Interviewer: How does a binder satisfy the backbone of an exposed strand while covering the small, largely nonpolar side chains of the helix beside it? That is the problem at this site on a bacterial Ohr subfamily peroxiredoxin.

The target is: MSNCRRRALQAGSSGLGTNPEQLFAAGWSACFLGAIGRAAAERQLRVPADAAINAEIDLVLNDDGYVLQARLNAKLPGIEANLARSLVERAHQLCPYSKATRGNIAVELNIV

The starting 92-residue minibinder is: QRLRSSFEIKASDIEPSGEFKKGGKIYLIQSSYKEIEENGNRNLIVIFMFSSEDEPEFPLVLAFNANGLKNEEEVKKFIEKQKEKVVKLLKQ

This is the structural model for those sequences.
Amino acid sequence: MSNCRRRALQAGSSGLGTNPEQLFAAGWSACFLGAIGRAAAERQLRVPADAAINAEIDLVLNDDGYVLQARLNAKLPGIEANLARSLVERAHQLCPYSKATRGNIAVELNIV
Amino acid sequence: QRLRSSFEIKASDIEPSGEFKKGGKIYLIQSSYKEIEENGNRNLIVIFMFSSEDEPEFPLVLAFNANGLKNEEEVKKFIEKQKEKVVKLLKQ
Repeated sequence: MSNCRRRALQAGSSGLGTNPEQLFAAGWSACFLGAIGRAAAERQLRVPADAAINAEIDLVLNDDGYVLQARLNAKLPGIEANLARSLVERAHQLCPYSKATRGNIAVELNIV
Repeated sequence: QRLRSSFEIKASDIEPSGEFKKGGKIYLIQSSYKEIEENGNRNLIVIFMFSSEDEPEFPLVLAFNANGLKNEEEVKKFIEKQKEKVVKLLKQ
């Protein structure tokens, strides 16, 4: 294990690395893009090369302490709106991050 | 609502990065990376995605201080070294 991993897990207070929420966003965005690809493949479609997933993770303080909320913003250029929604909803069922958080934190799915 | 962090991954930024064999399966590797500058420090976030026919894709996210990496060639060589280490661990 390198010391870089330990530093990267500290919240961005040090300025030497990234905060844990950004790493969570990175993992979820990558997972979700892959899930979009699989959802598209079920319909014999290919994901556009300019597709993108932006994951936004909010760290929120409530009565029980810190909790997370998420927004997954999908860009699917050239895909008709109803189809894009279908793909995103299917991806949310396939993605392990989505499965792990279901029923526990608020997750908003947006097509942008 | 208090603090928001985000990360964007683009399909065009994900590139093939080789493969390895384990347990009779071939795992394809894809990679993407992003440099993020904050307060004069360069941070390198590297994503490896591993997949096989029988398993969902899974990401591995790594973060490094990149201040000692002077150009894109050095960044790519560094990432390749990290990939080799990860593959070695996965094959154990």

Designer: All the structures and outcomes here are computed predictions, untested by experiment. The binder's first strand pairs with the target's strand from Ile53 to Leu59, and its sheet covers the target's helix around Ala26 and Ala30. Every swap is in the binder, and each design is compared with the incumbent, the best so far.

Interviewer: Suppose I introduce glycine in place of Arg2 and alanine in place of Arg4. Arg2 grazes the target's Leu59, and Arg4 forms salt bridges with its Glu56 and Asp58. What happens to binding?

Designer: Predicted binding drops sharply. The salt bridges vanish and the binder shifts. Lost charge pairing and a strand loosened by glycine could both contribute.

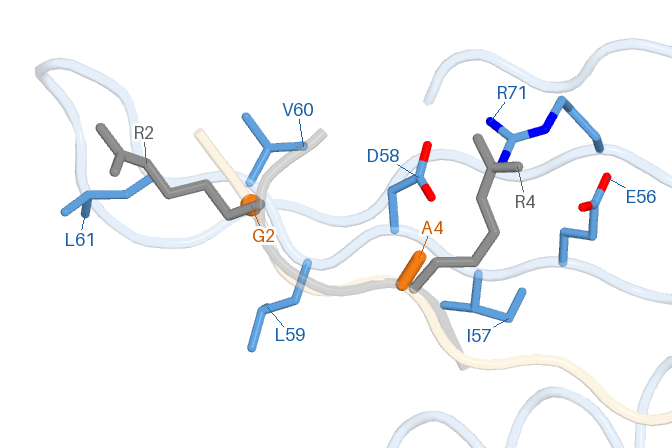
Positions 2 and 4 becoming glycine and alanine near the target's Glu56 and Asp58, with old side chains gray, new ones orange and target residues blue. Each close-up shows one of several predicted models, with close polar atoms joined by dashes; a bond that most other predictions lack is treated as absent in the text.

Interviewer: Do alanine in place of Glu38 and aspartate in place of Glu57 improve recognition? The old residues only brush the target's Gly17 and Gly34, respectively.

Designer: No, predicted recognition is about the same, so the incumbent stays. Asp57 gains a salt bridge with the target's Arg38, but an exposed ion pair may add little.

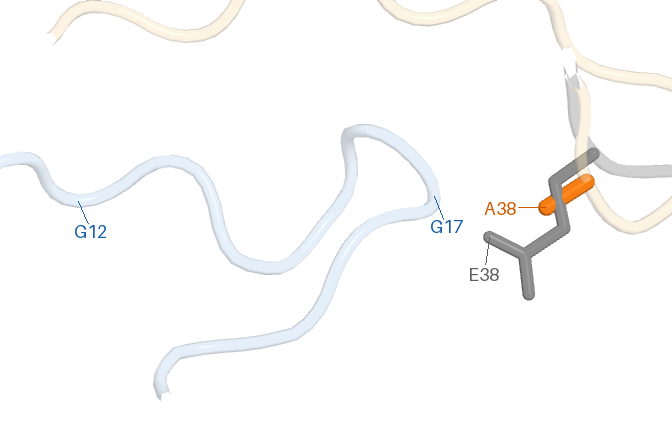
Alanine in place of Glu38, with the target's Gly12 and Gly17.

Interviewer: For tighter predicted binding, is histidine in place of Leu3, with alanine in place of Leu90, worth synthesizing? Leu3 hydrogen-bonds backbone to backbone with the target's Leu59, and Leu90 has no lasting contact.

Designer: Yes, likely worth it: predicted binding improves, and this becomes the incumbent. His3 keeps the backbone bond, Ala90 stays off the interface, and the binder's Ile36 now meets the target's Gln22. The contacts don't reveal which swap helps.

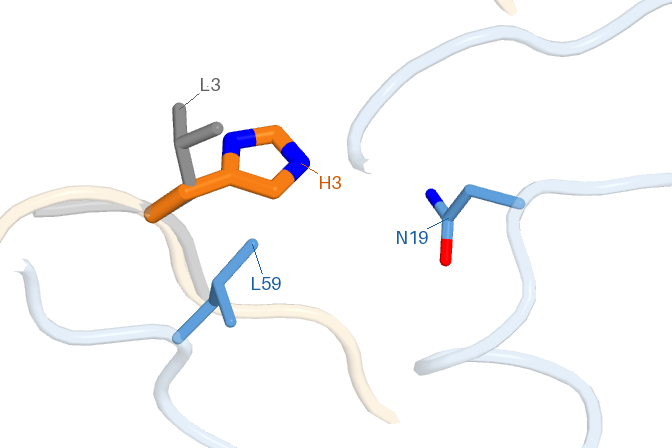
Histidine in place of Leu3, with the target's Asn19 and Leu59.

Interviewer: Take arginine in place of His3, which holds that backbone bond, and arginine in place of Pro56, which skims the target's Arg38. Better, worse or the same?

Designer: Much worse, in the prediction, although Arg3 keeps the bond and adds a salt bridge with the target's Glu21. Arg56 makes no lasting contact. Perhaps its loop needs proline's stiffness, or the target's Arg38 repels it.

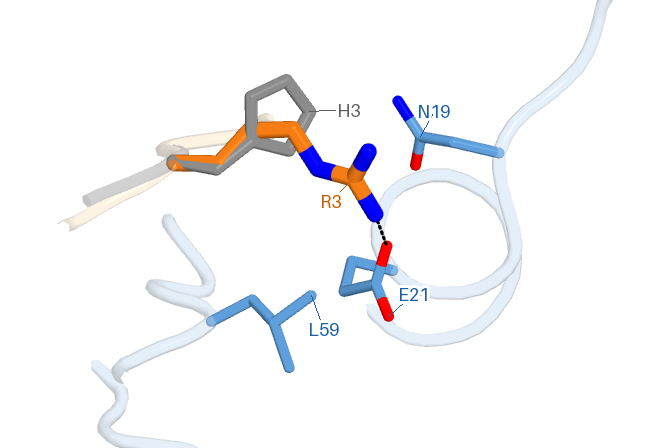
Arginine in place of His3, with the target's Asn19, Glu21 and Leu59.

Interviewer: Rate leucine in place of Phe7 and leucine in place of Ala11: helps, hurts or neutral? Phe7 lies against the target's Ala25 and Ala26, and Ala11 against its Ala51.

Designer: The pair is predicted to hurt. Leu7 keeps Ala26 but loses Ala25, while Leu11 reaches the target's Leu33, Val47 and Ala49. The binder's Ile9, Ile45 and Ile47 all lose contacts, suggesting that the sheet fits the helix less snugly.

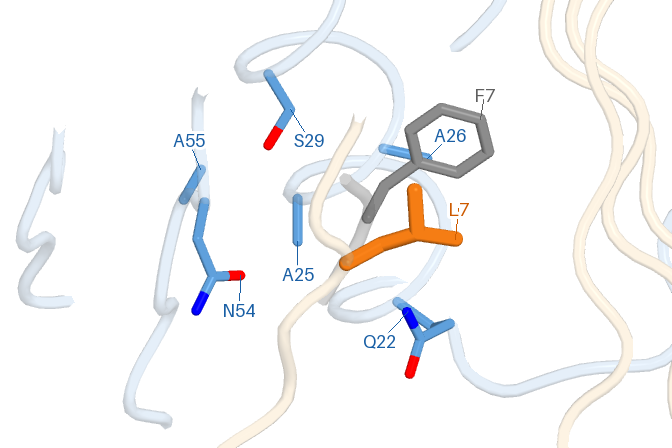
Leucine in place of Phe7, with the target's Ala25, Ala26 and Ser29.

Interviewer: What happens with aspartate in place of Glu8 and phenylalanine in place of Ile9? Glu8 touches the target's Ala52 and Asn54, and Ile9 its Ser29, Ala30 and Leu33.

Designer: Computed binding falls steeply. Phe9 keeps those partners, but the shorter Asp8 hardly reaches the target, and the binder's Ser12 loses its backbone bond to the target's Ala49. Aspartate's poor fit to strands or the ring's bulk may disturb the pairing.

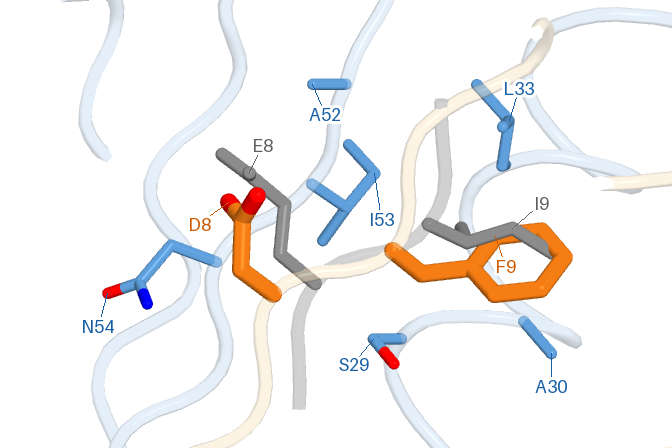
Aspartate in place of Glu8 and phenylalanine in place of Ile9, with the target's Leu33, Ala52 and Asn54.

Interviewer: Does recognition improve with leucine in place of Ser12, which makes that bond, and asparagine in place of Ile36, which touches the target's Gln22?

Designer: No, predicted recognition is far worse. The binder has no reliable placement, so I can't read new contacts. Either swap might upset its local structure.

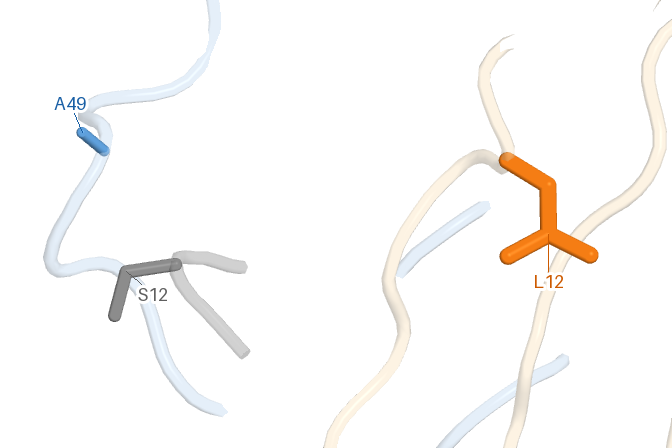
Leucine in place of Ser12 near the target's Ala49, with the variant overlaid on the earlier design's pose.

Interviewer: Is isoleucine in place of Arg2, with asparagine in place of His3, worth making? Arg2 now rests on the target's Val60, and His3 pairs with its Leu59.

Designer: Probably not; predicted binding looks unchanged. Ile2 meets the target's Asp58, and Asn3 keeps the backbone bond, which needs no particular side chain. The binder's Arg4 loses its salt bridge to the target's Glu56, so that link seems dispensable.

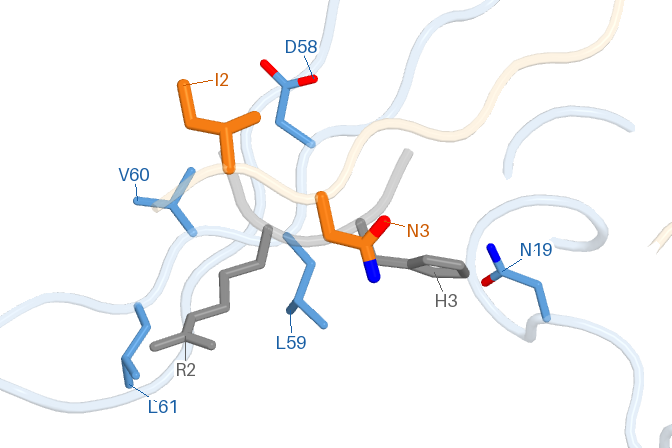
Isoleucine in place of Arg2 and asparagine in place of His3, with the target's Asp58, Leu59 and Val60.

Interviewer: How does leucine in place of Ile9, with glutamate in place of Ile26, compare with the incumbent? Ile9 covers the target's Ser29, Ala30 and Leu33, while Ile26 is off the interface.

Designer: About the same, by prediction, so neither is kept. Leu9 covers the same patch, presumably because its size and greasiness are similar. Glu26 makes no lasting contact.

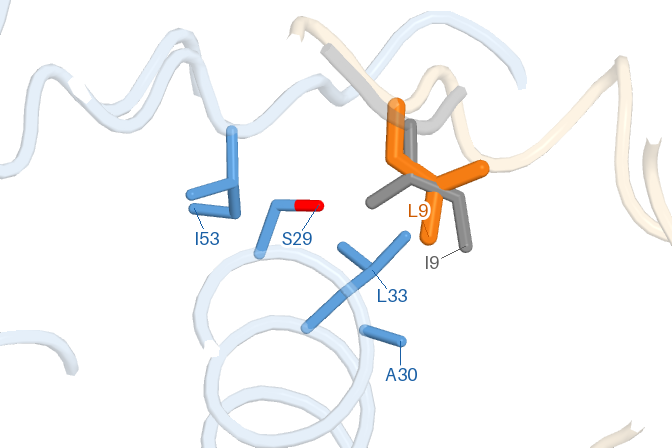
Leucine in place of Ile9, with the target's Ser29, Ala30 and Leu33.

Interviewer: Rate asparagine in place of Ser5 and glutamine in place of Glu8. Ser5 hydrogen-bonds to the target's Asn19 and nestles against its Glu21 and Gln22; Glu8 touches its Ala52 and Asn54.

Designer: They are predicted to hurt badly. Gln8 keeps its contacts, but Asn5 retains only the backbone bond to the target's Ile57. The binder moves, and its His3 unpairs from the target's Leu59. I suspect asparagine is too large for serine's niche, though it isn't tested alone.

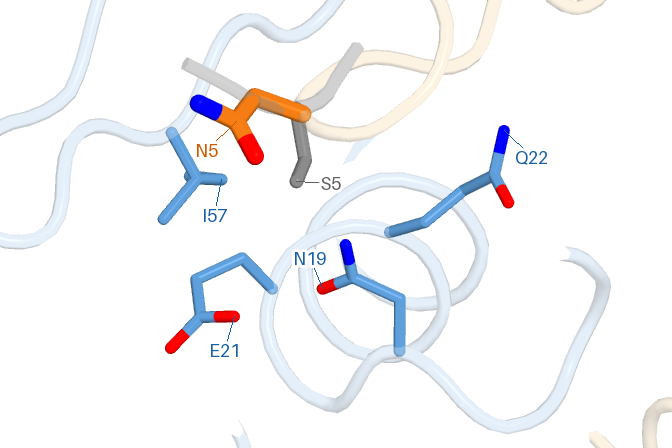
Asparagine in place of Ser5, with the target's Asn19, Glu21 and Gln22.

Interviewer: Suppose I introduce glutamate in place of Gln1, which has no lasting contact, and histidine in place of Asn43, which grazes the target's Gly17 and Thr18. What happens?

Designer: Modelled binding decreases greatly. Glu1 gains a backbone bond with the target's Leu61, His43 only skims the same loop as before, and the binder's Val61 leaves the target's Ala26. These changes don't explain so large a drop.

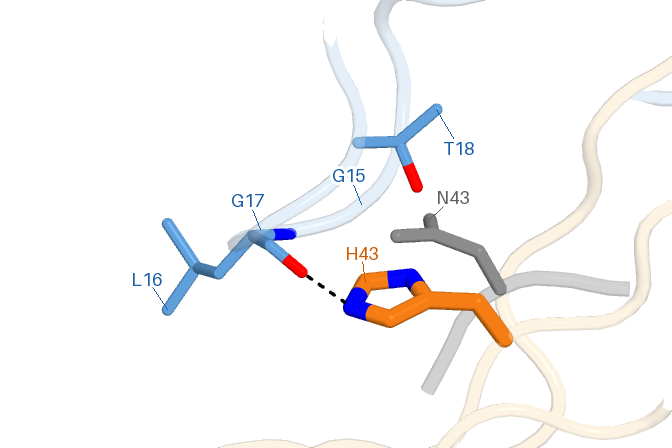
Histidine in place of Asn43, with the target's loop from Gly15 to Thr18.

Interviewer: Do glutamate in place of Phe7 and isoleucine in place of Val61 improve recognition? Both old residues touch the target's Ala26, and Phe7 also its Ala25.

Designer: No, predicted recognition worsens greatly, and no dependable complex emerges. Burying a charge against alanines is a plausible cause, though Ile61 could contribute.

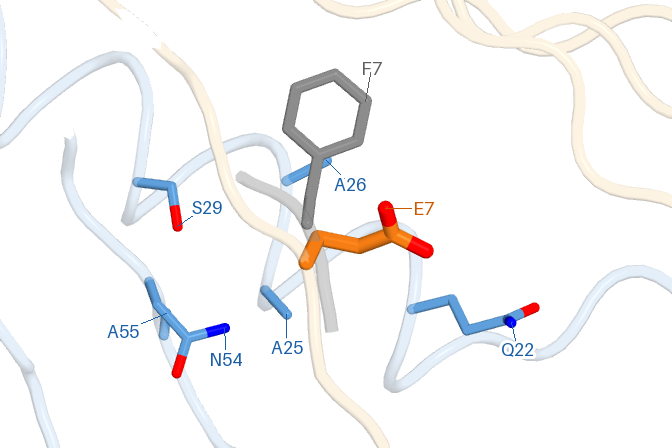
Glutamate in place of Phe7, with the target's Ala25 and Ala26.

Interviewer: Is leucine in place of Ile9 worth synthesizing alongside tyrosine in place of Ile36? Ile9 sits on the target's helix, and Ile36 against its Gln22.

Designer: No, it is expected to bind far worse. Leu9 keeps its contacts and Tyr36 adds a hydrogen bond to Gln22, but the binder's Ile47 loses the target's Ala30. Since leucine was tolerated earlier, tyrosine's bulk is the likelier cause.

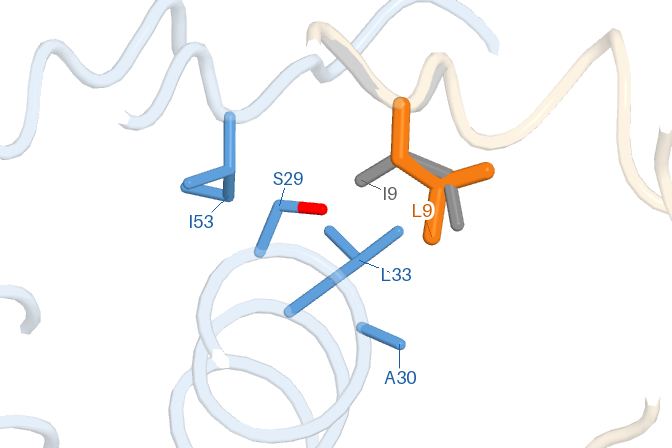
Leucine in place of Ile9, with the target's Ser29, Ala30, Leu33 and Ile53.

Interviewer: And leucine in place of Ile9, on that same patch, with proline in place of Val61, which touches the target's Ala26? Better, worse or the same?

Designer: Better, in the prediction, and both swaps enter the incumbent. Leu9 holds its patch, Pro61 settles against the target's Leu23 and Gly27, and the binder's Pro56 meets the target's Arg38. Leucine brought no gain in its other pairings, so proline probably matters more. Its compact ring may suit the flat surface that glycine leaves.

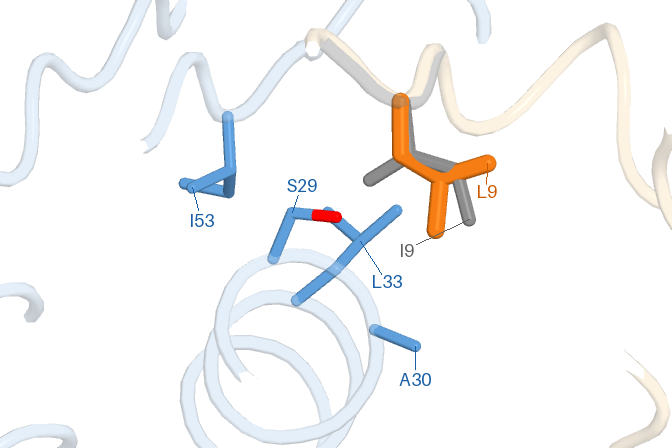
Leucine in place of Ile9, beside the target's Ser29, Ala30 and Leu33.

Interviewer: Rate proline in place of Ala11, which bonds to the backbone of the target's Ala51, and valine in place of Pro61, which covers its Leu23 and Gly27.

Designer: They hurt considerably in the prediction. Pro11 touches the target's Leu33 and Ala51, but the backbone bond disappears, as does the one from the binder's Ser12. Proline has no amide hydrogen to donate, which probably frays the pairing. Val61 also gives up Leu23.

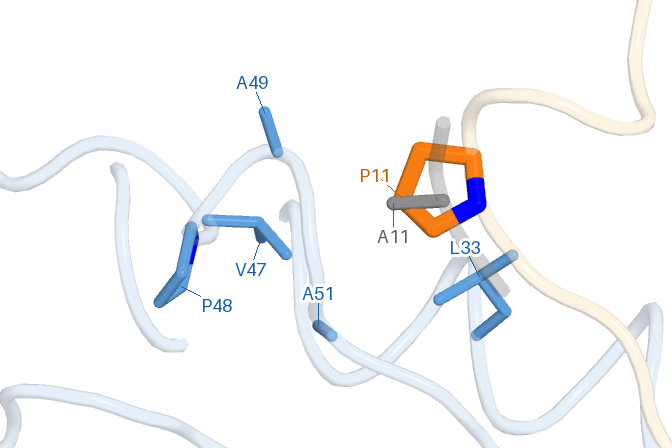
Proline in place of Ala11, with the target's Leu33, Ala49 and Ala51.

Interviewer: What happens with valine in place of Ile45 and alanine in place of Ile47? Ile45 leans on the target's Gln22, and Ile47 on its Ala26 and Ala30.

Designer: Predicted binding drops sharply. Both smaller side chains scarcely reach the helix, probably leaving a gap between it and the sheet.

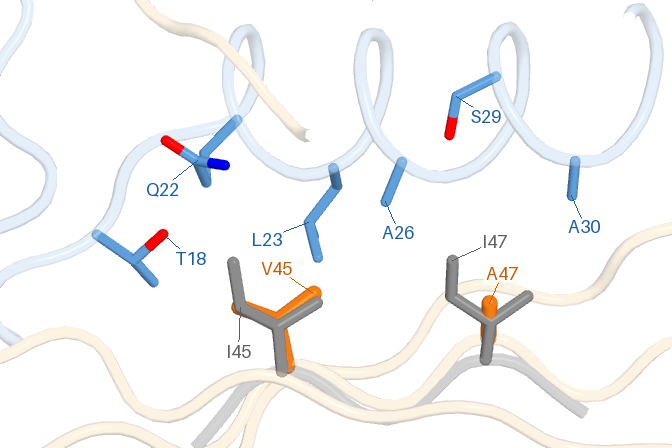
Valine in place of Ile45 and alanine in place of Ile47, with the target's Gln22, Ala26 and Ala30.

Interviewer: Which design comes out best?

Designer: The one carrying His3, Leu9, Pro61 and Ala90, which is predicted to bind better than the start, with a confidently modelled interface.

Its sequence is: QRHRSSFELKASDIEPSGEFKKGGKIYLIQSSYKEIEENGNRNLIVIFMFSSEDEPEFPLPLAFNANGLKNEEEVKKFIEKQKEKVVKLAKQ

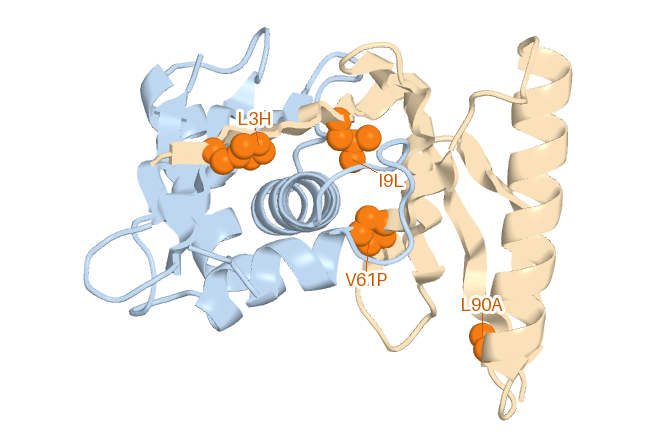
The final complex, with the target pale blue, the binder pale orange and side chains that differ from the start as orange spheres.

Interviewer: So what does this target want from a binder?

Designer: Since the swaps come in pairs, each preference is an inference. The predictions favor unbroken backbone pairing from the binder's first strand through Ala11 and Ser12. Along it, they favor arginine at 4 by the target's Asp58, small serine at 5 by its Asn19, phenylalanine at 7 over its Ala25 and Ala26, and leucine or isoleucine at 9 against its Leu33. Position 3 accepts histidine or asparagine. Over the helix, they favor full-sized isoleucines at the binder's 45 and 47 and compact proline at 61.

They disfavor charge at 7, proline at 11, extra bulk at 5 or 36, and trimming the side chains that cover the helix. An added salt bridge or hydrogen bond does not guarantee tighter predicted binding; a close fit seems to count for more.